Nanobody variants against Roseibium Hpt protein

Target, the Hpt protein from Roseibium: MAQSAAVRTADFPRTSPPIDLVQLATNTLGNRDLEIQVLQMFKSQASNMLARLIAEADRNEQKRLVHTMKGSARAIGAVTVAHECERAEQQLAGPDAPSFAKLQAAISLANAYIDDLTSS

Starting nanobody, numbered sequentially along the chain: EVQLLESGGGLVQPGGSLRLSCAASGRTSSIYNMAWFRQAPGKERELVSEIFLGIYTDYADSVKGRFTISRDNSKNTLYLQMNSLKPEDTAVYYCNALTFEGGDFYDYWGQGTLVTVSS

Folding the sequences together gives this model.
């Protein structure tokens, strides 16, 4: 079954948004300027961090990058990004080469949602 | 470049409390994450607590419920409030800052502050 399809019908619950706004508000104590600031920090750096992760050959640097992405995703409520980071951590702990395709897709969706949240 | 200076270590009895401080100076606007690490004699350095983007905190299992990390952004200072201290918390505690500049991340470390928990 396809995951992440946006469903906007009365017959099905909508998929969770890429950013859990309750978690974001909790972590920022409802401060709107801080919310915007941390969302923009995540977006500006997530694509660079992902590009570096994909290009990185050193397993320990890959683990460090994924750890940082996971914590940053949790900070802003990017729950799917955080889950894909957990999957990547598990892959990096094992012998096989990790796949970052699902993480890349999650980051793209989160960044697009952040654009919508922060546009005036 | 970022410079980190820890303070607040000392000798305390089991069950006691200490508050560590880490003053950051230099290009502090580039700081992405900050953390506390510790190193006990004969052991590897280990992560104690971390704050991501200045807003989200995480803790090692061994310190959850006893330690609280916080950051005062106006003073560029990271704190670690340590309560219910145990002899196994004895270590040199190090402040760490992770910066993001020019598409790369950089680690900066303080010199460390000694915490001794002993009767």
């Amino acid at each position: 079954m396809a995951q992440s399809a946006a469903v906007r019908t009365a017959d099905f619950p909508r998929t969770s948004p890429p950013i859990d706004l309750v978690q974001l508000a909790t972590n920022t104590l409802g401060n709107r300027d801080l919310e915007i600031q941390v969302l923009q920090m995540f977006k500006s750096q997530a694509s660079n961090m992902l590009a570096r992760l994909i290009a990185e050959a050193d397993r320990n640097e890959q683990k460090r990058l994924v750890h940082t992405m996971k914590g940053s995703a949790r900070a802003i409520g990017a729950v799917t990004v955080a889950h894909e980071c957990e999957r990547a951590e598990q892959q990096l702990a094992g012998p096989d080469a990790p796949s970052f395709a699902k993480l890349q897709a999650a980051i793209s969706l989160a960044n697009a949602y952040i654009d919508d949240l922060t546009s005036s | 470049e970022v410079q980190l200076l820890e303070s607040g270590g000392g000798l305390v009895q089991p069950g006691g409390s200490l508050r560590l401080s880490c003053a950051a100076s230099g290009r502090t606007s580039s700081i992405y994450n900050m953390a506390w690490f510790r190193q006990a004699p004969g052991k590897e350095r280990e992560l104690v607590s971390e704050i991501f983007l200045g807003i989200y905190t995480d803790y090692a299992d061994s310190v959850k419920g006893r330690f609280t990390i916080s950051r005062d952004n106006s003073k560029n200072t990271l704190y670690l409030q340590m309560n219910s201290l145990k002899p196994e918390d004895t270590a040199v505690y190090y402040c760490n800052a992770l910066t993001f500049e020019g598409g790369d991340f950089y680690d900066y470390w303080g010199q460390g502050t000694l915490v001794t928990v002993s009767s």

All structures and binding effects here were computed, and would need confirming by experiment.

1. Under the binder edits F52->L/I55->E/Y56->L, predicted affinity fell far below that of the starting design, the initial reference. F52 had rested on target G71 and S72, I55 on target N27, L34, V38 and A75, and Y56 on target R74 and A75. The variant had no reliable pose, though a charge in the largely nonpolar site of I55 was a plausible cost.

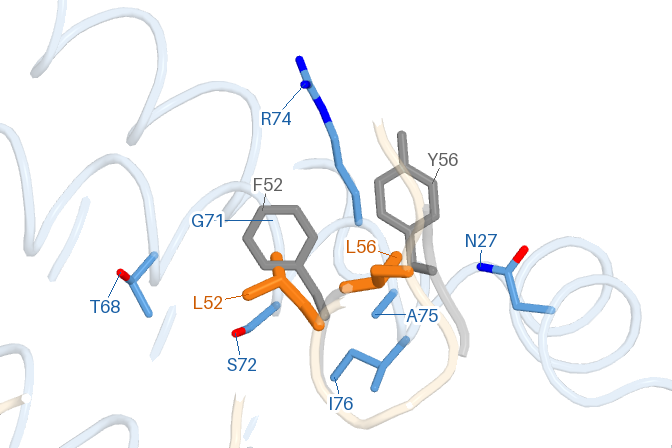
F52->L and Y56->L overlaid on the reference pose, with old side chains gray, new ones orange, and target residues including G71, S72 and R74 blue. Each close-up shows one of several predicted models, with close polar atoms joined by dashes; the text follows the consensus of the predictions, so the two can differ.

2. Assessed F52->E/I55->V/F100->M; the binder was predicted to underperform the reference badly. The edits removed aromatic rings from target G71 and S72 and from target Q45 and N48, and shortened residue 55. The complex was too uncertain to show what replaced those contacts.

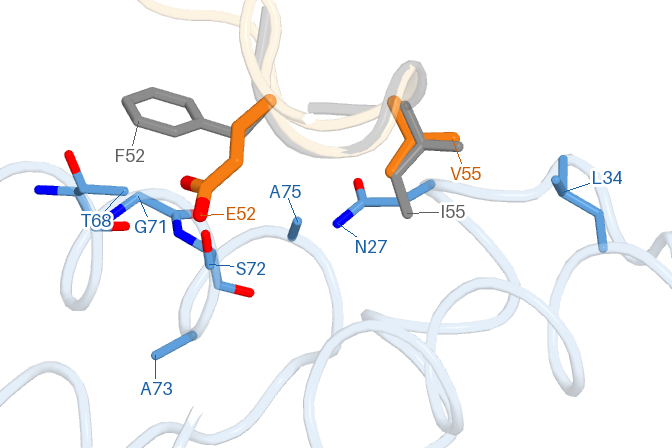
F52->E and I55->V overlaid on the reference pose, near target L34, G71 and S72.

3. Our calculations indicated that L53->N/Y56->W/D104->E strongly disfavored complex formation. L53 had lain against target V38, M41, S72 and A75, and D104 had formed a salt bridge with target R52. No dependable pose emerged, but polar asparagine may have suited the greasy patch poorly.

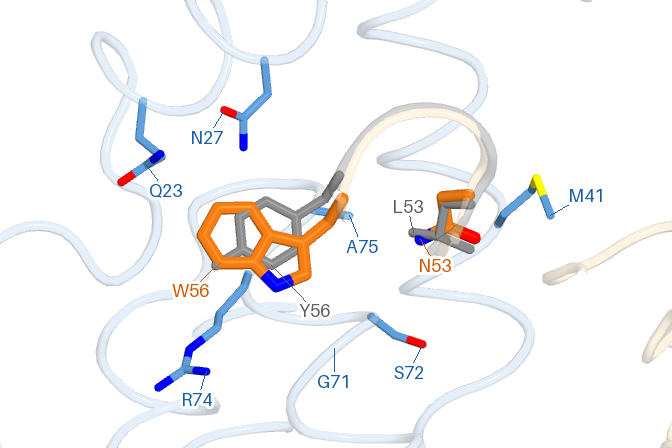
L53->N and Y56->W with target M41, S72, R74 and A75.

4. Under I55->N/D104->Y/D107->W, computed affinity dropped sharply. The variant gave up the hydrophobic side chain at 55 and the CDR3 carboxylates that had paired with target R52 and R64. It could not be placed with confidence, and any of these losses could have mattered.

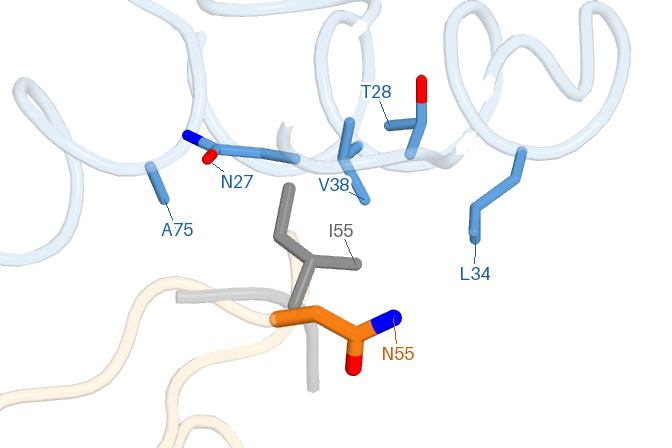
I55->N overlaid on the reference pose, near target N27, L34, V38 and A75.

5. Assessed F52->W/F100->Y; the modelled binder fell far short of the reference. W52 kept target G71 but traded S72 for T68, while Y100 kept target Q45 and lost N48. Binder Y32 gained a hydrogen bond to target Q45 but left M49 and T68, suggesting that the larger rings had shifted the fit.

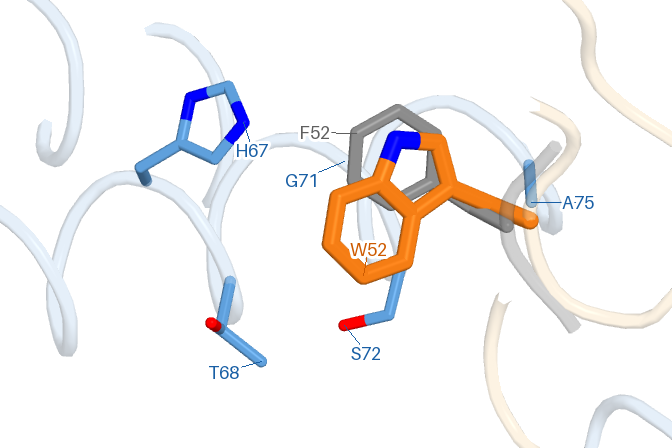
F52->W beside target T68, G71 and S72.

6. Our calculations indicated that Y32->M/Y56->R/F100->R was roughly neutral toward complex formation, and the reference stood. M32 retained target M41 and Q45 but lost M49, T68 and the hydrogen bond to S72. R56 preserved the old packing while bringing like charge close to target R74. R100 replaced ring packing with hydrogen bonds to target S44 and N48, possibly offsetting those costs.

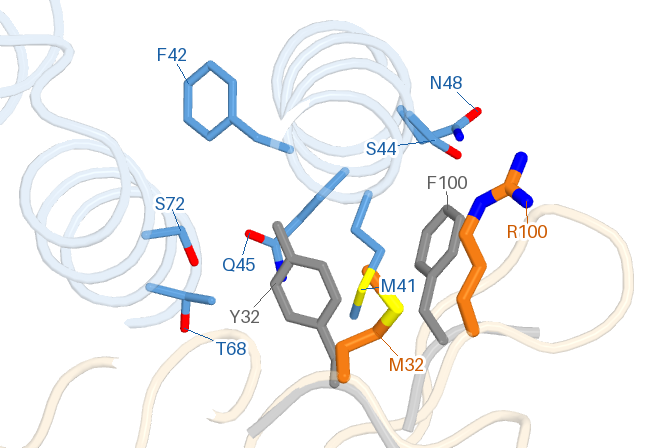
Y32->M and F100->R with target M41, S44, Q45 and N48.

7. Under I55->L/Y56->F/F105->A, expected affinity went down steeply. The CDR2 edits were conservative, moving a branch and removing a hydroxyl, whereas A105 lacked the ring that had touched target M49. Without a trustworthy pose, the cause stayed unresolved.

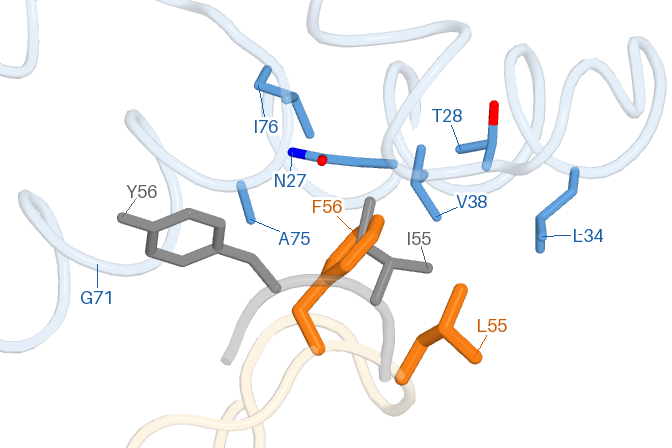
I55->L and Y56->F near target N27, L34, V38 and A75.

8. Assessed Y32->F/L53->Y/L98->R; the binder was predicted to outperform the reference and replaced it. Y53 kept the leucine's contacts, reached target F42 and I76, and hydrogen-bonded to target Q45, apparently filling a hydrophobic site while satisfying its polar edge. F32 lost the hydrogen bond to target S72 and touched only Q45 and T68. R98 hydrogen-bonded to target T68, which leucine had only grazed. All three edits were carried forward, their separate contributions unknown.

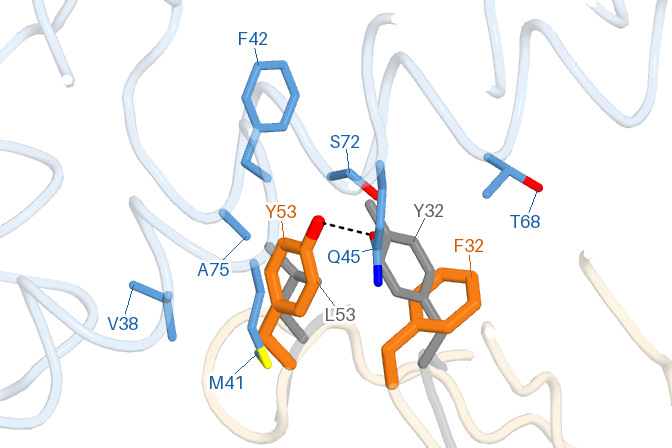
L53->Y and Y32->F among target M41, F42, Q45 and S72.

9. Our calculations indicated that F52->T/Y53->Q/I55->Q heavily disfavored complex formation relative to the new reference. Polar side chains replaced the CDR2 group covering target L34, V38, F42, G71 and their neighbors. No credible pose was found, perhaps because so much nonpolar surface had gone.

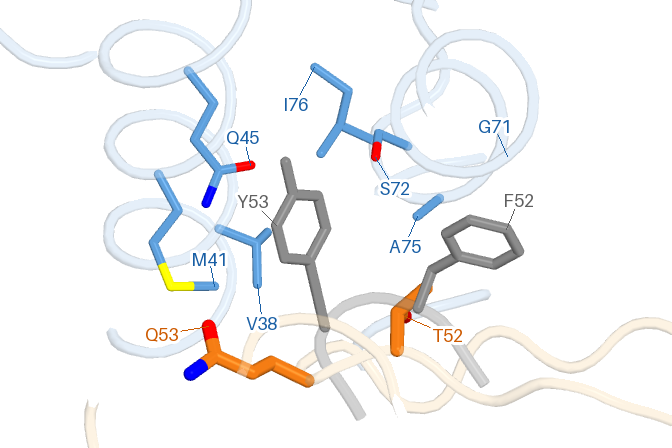
Y53->Q and F52->T overlaid on the reference pose, near target V38, M41, G71 and I76.

10. Under F52->T/I55->H, predicted affinity went far down, and the binder's placement was uncertain. Retaining Y53 was therefore not enough. Threonine probably could not cover target T68 and G71 as the ring had, and histidine may have fitted poorly against target L34 and V38.

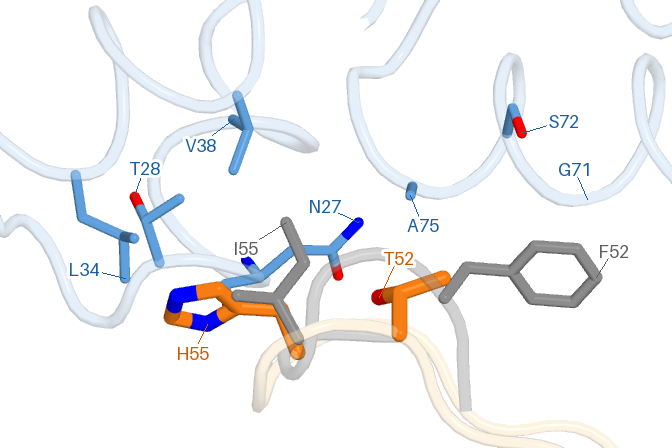
F52->T and I55->H overlaid on the reference pose, near target L34, V38 and G71.

11. Assessed G103->R/D104->P; the binder underperformed the reference in the calculations. The backbone hydrogen bond from residue 103 moved from target N48 to R52. P104 lay against target N48, M49, R52 and L65 but could not keep the salt bridge. Binder F100 also lost target S44 and N48, and Y53 lost target A75, so the proline's new packing seemingly did not repay the disruption.

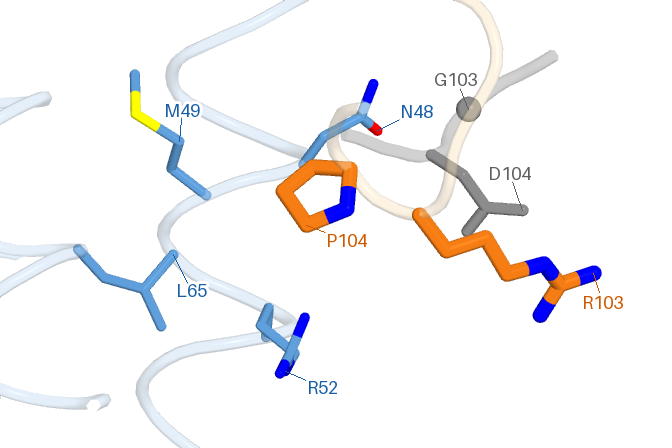
G103->R and D104->P with target N48, M49, R52 and L65.

12. Our calculations indicated that R98->M/T99->S favored complex formation, and this variant became the reference. M98 gave up the hydrogen bond to target T68 and only brushed it and R64. Residue 99 made no lasting contact before or after, while binder F52 gained contact with target S72. The contacts explained little, although removing a positive charge near target R64 may have helped.

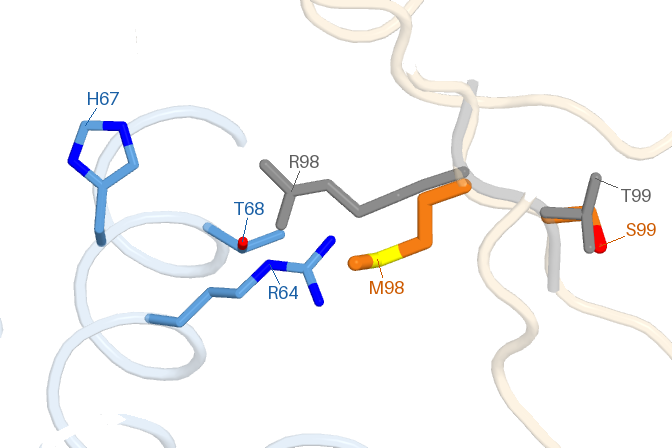
R98->M and T99->S with target R64, H67 and T68.

13. Under F52->N/F100->N/G103->L, modelled affinity held about steady, and the edits were not kept. N52 left target T68 but stayed on G71 and hydrogen-bonded to the side chain and backbone of S72. N100 hydrogen-bonded to target S44 and N48, while L103, like glycine, hardly reached N48. Neighboring contacts also shifted, with binder D58 gaining a hydrogen bond to target H67. Well-placed amides apparently could stand in for the rings.

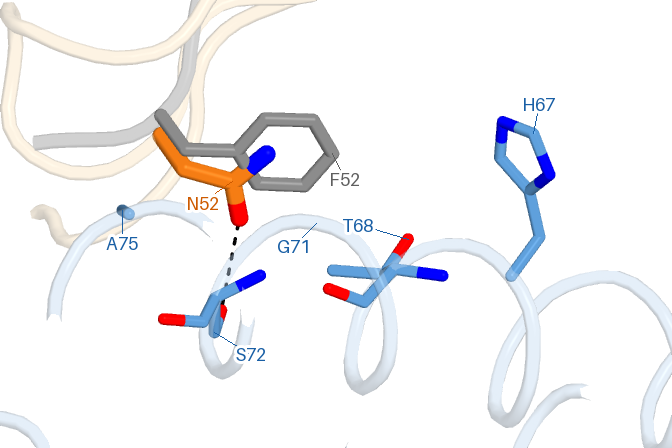
F52->N beside target T68, G71 and S72.

14. Assessed F100->L/G103->M/D107->N; the binder was predicted to trail the reference by a wide margin. L100 held target Q45 but lost S44 and N48, neutral N107 lost the salt bridge to target R64, and binder F105 came off target R52. Closer contact between M103 and target N48 did not appear to compensate.

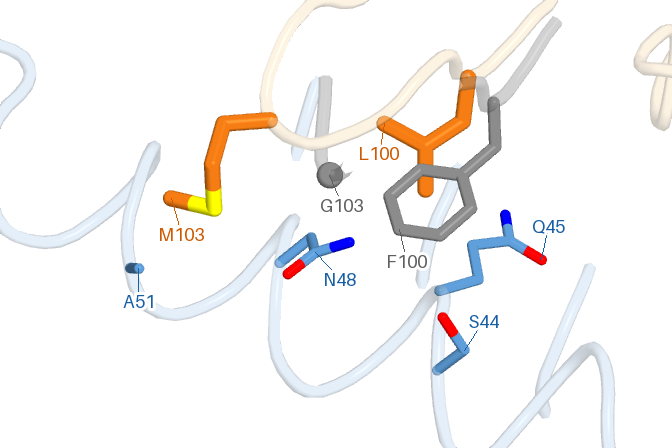
F100->L and G103->M near target S44, Q45 and N48.

15. Our calculations indicated that F52->I/I55->L/Y56->V strongly disfavored complex formation. I52 retained only target G71, L55 merely skimmed the site that isoleucine had occupied, and V56 exchanged target R74 for N27. Binder Y53 also lost its packing against target F42 and Q45. Since the replacements were all hydrophobic, shape seemed to matter as well as polarity.

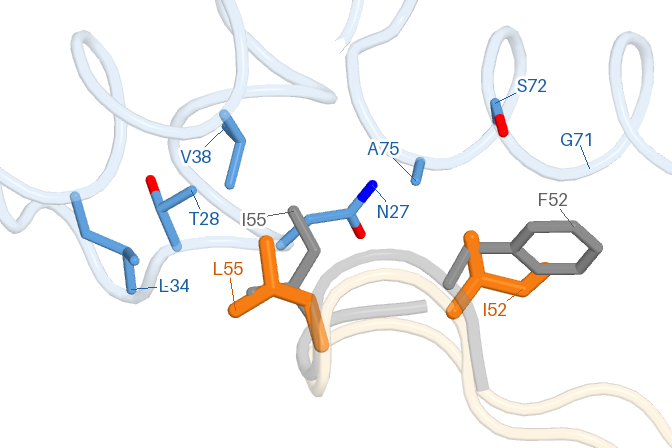
I55->L and F52->I with target L34, V38, G71 and S72.

16. Under F52->L/I55->M/M98->S, computed affinity fell greatly, with no reliable pose to inspect. M98 had scarcely touched the target, so the likelier costs were losing the flat ring over target G71 and the branched side chain against target L34 and V38.

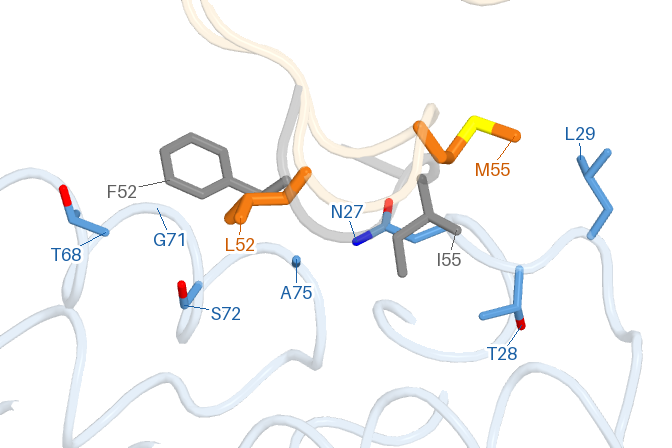
I55->M and F52->L overlaid on the reference pose, near target N27, G71 and A75.

17. Assessed S30->G/N33->V/F100->Y; the binder was expected to outperform the reference and took its place. Y100 kept the ring's packing on target S44, Q45 and N48 and added hydrogen bonds to N48 and the S44 backbone. Residue 30 still had no steady contact, and V33 came lightly against target T68. The new bonds were a plausible source of the gain, though the CDR1 edits could have contributed. In variant 5, alongside W52, Y100 had not formed them.

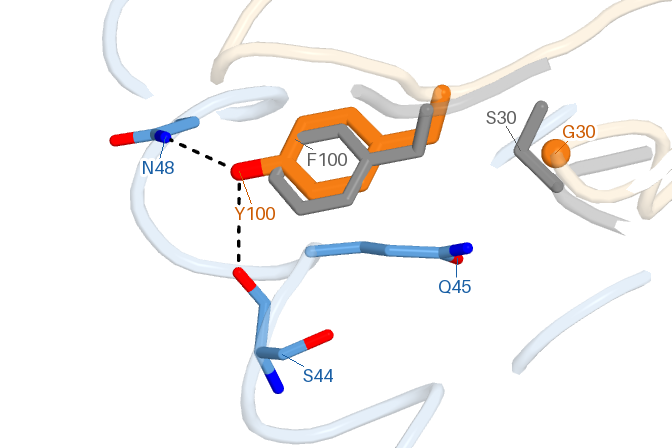
F100->Y and S30->G, with target S44, Q45 and N48.

18. Our calculations indicated that F32->Y/Y53->L, restoring two starting residues, disfavored complex formation. Y32 recovered target M41 and its hydrogen bond to S72, but L53 lost target F42, Q45 and I76. Binder Y100 shifted from target S44 toward M49. This supported F32 and Y53 as a pair, independently of the edit at 98 in variant 8.

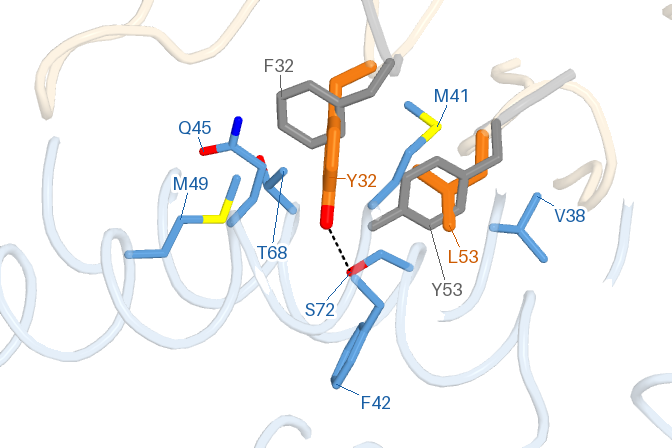
Y53->L and F32->Y among target M41, F42, Q45 and S72.

19. Under Y56->R/Y100->W, predicted affinity went down sharply. W100 stayed on target Q45 and N48 but lost S44 and the tyrosine's hydrogen bonds. R56 kept its packing, again with like charge beside target R74. Variant 6 had tolerated R56, which pointed toward W100, although other edits could have masked a cost there.

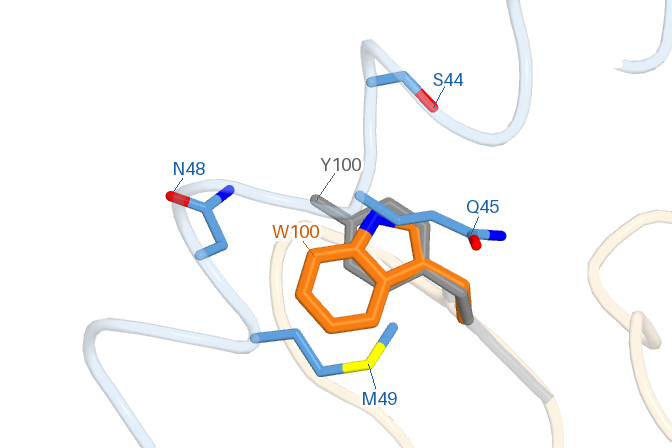
Y100->W beside target S44, Q45 and N48.

Variant 17 was the best design overall and was predicted to bind far better than the start. It carried S30->G/Y32->F/N33->V/L53->Y/L98->M/T99->S/F100->Y.

Final sequence: EVQLLESGGGLVQPGGSLRLSCAASGRTSGIFVMAWFRQAPGKERELVSEIFYGIYTDYADSVKGRFTISRDNSKNTLYLQMNSLKPEDTAVYYCNAMSYEGGDFYDYWGQGTLVTVSS

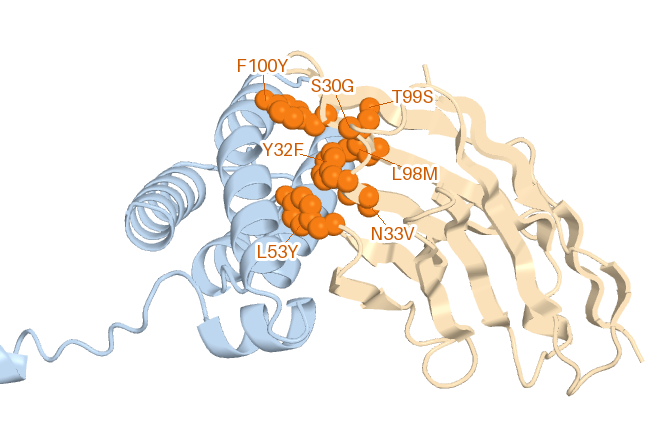
The final complex, with the target pale blue, the binder pale orange and side chains that differ from the start as orange spheres.

The predictions favored a closely fitted CDR2 against the target's helices. Binder Y53, paired with F32, covered the hydrophobic site around target V38, M41, F42 and I76 and hydrogen-bonded to Q45. Isoleucine was favored at 55, against target L34 and V38: every variant replacing it fared far worse, though none changed it alone. Position 52 suited phenylalanine over target T68 and G71, with hydrogen-bonding asparagine tolerated in one combination, and Y56 covered target R74 and A75.

In CDR3, the predictions favored a side chain at 100 that hydrogen-bonded to target S44 and N48, preferably tyrosine, which also packed there. They favored keeping F105 on target M49 and acidic D107 opposite target R64. The changes to avoid, all judged from combined edits, were smaller residues at 53, aliphatic, acidic or oversized ones at 52, leucine or tryptophan at 100, and replacement of I55, D104 or D107.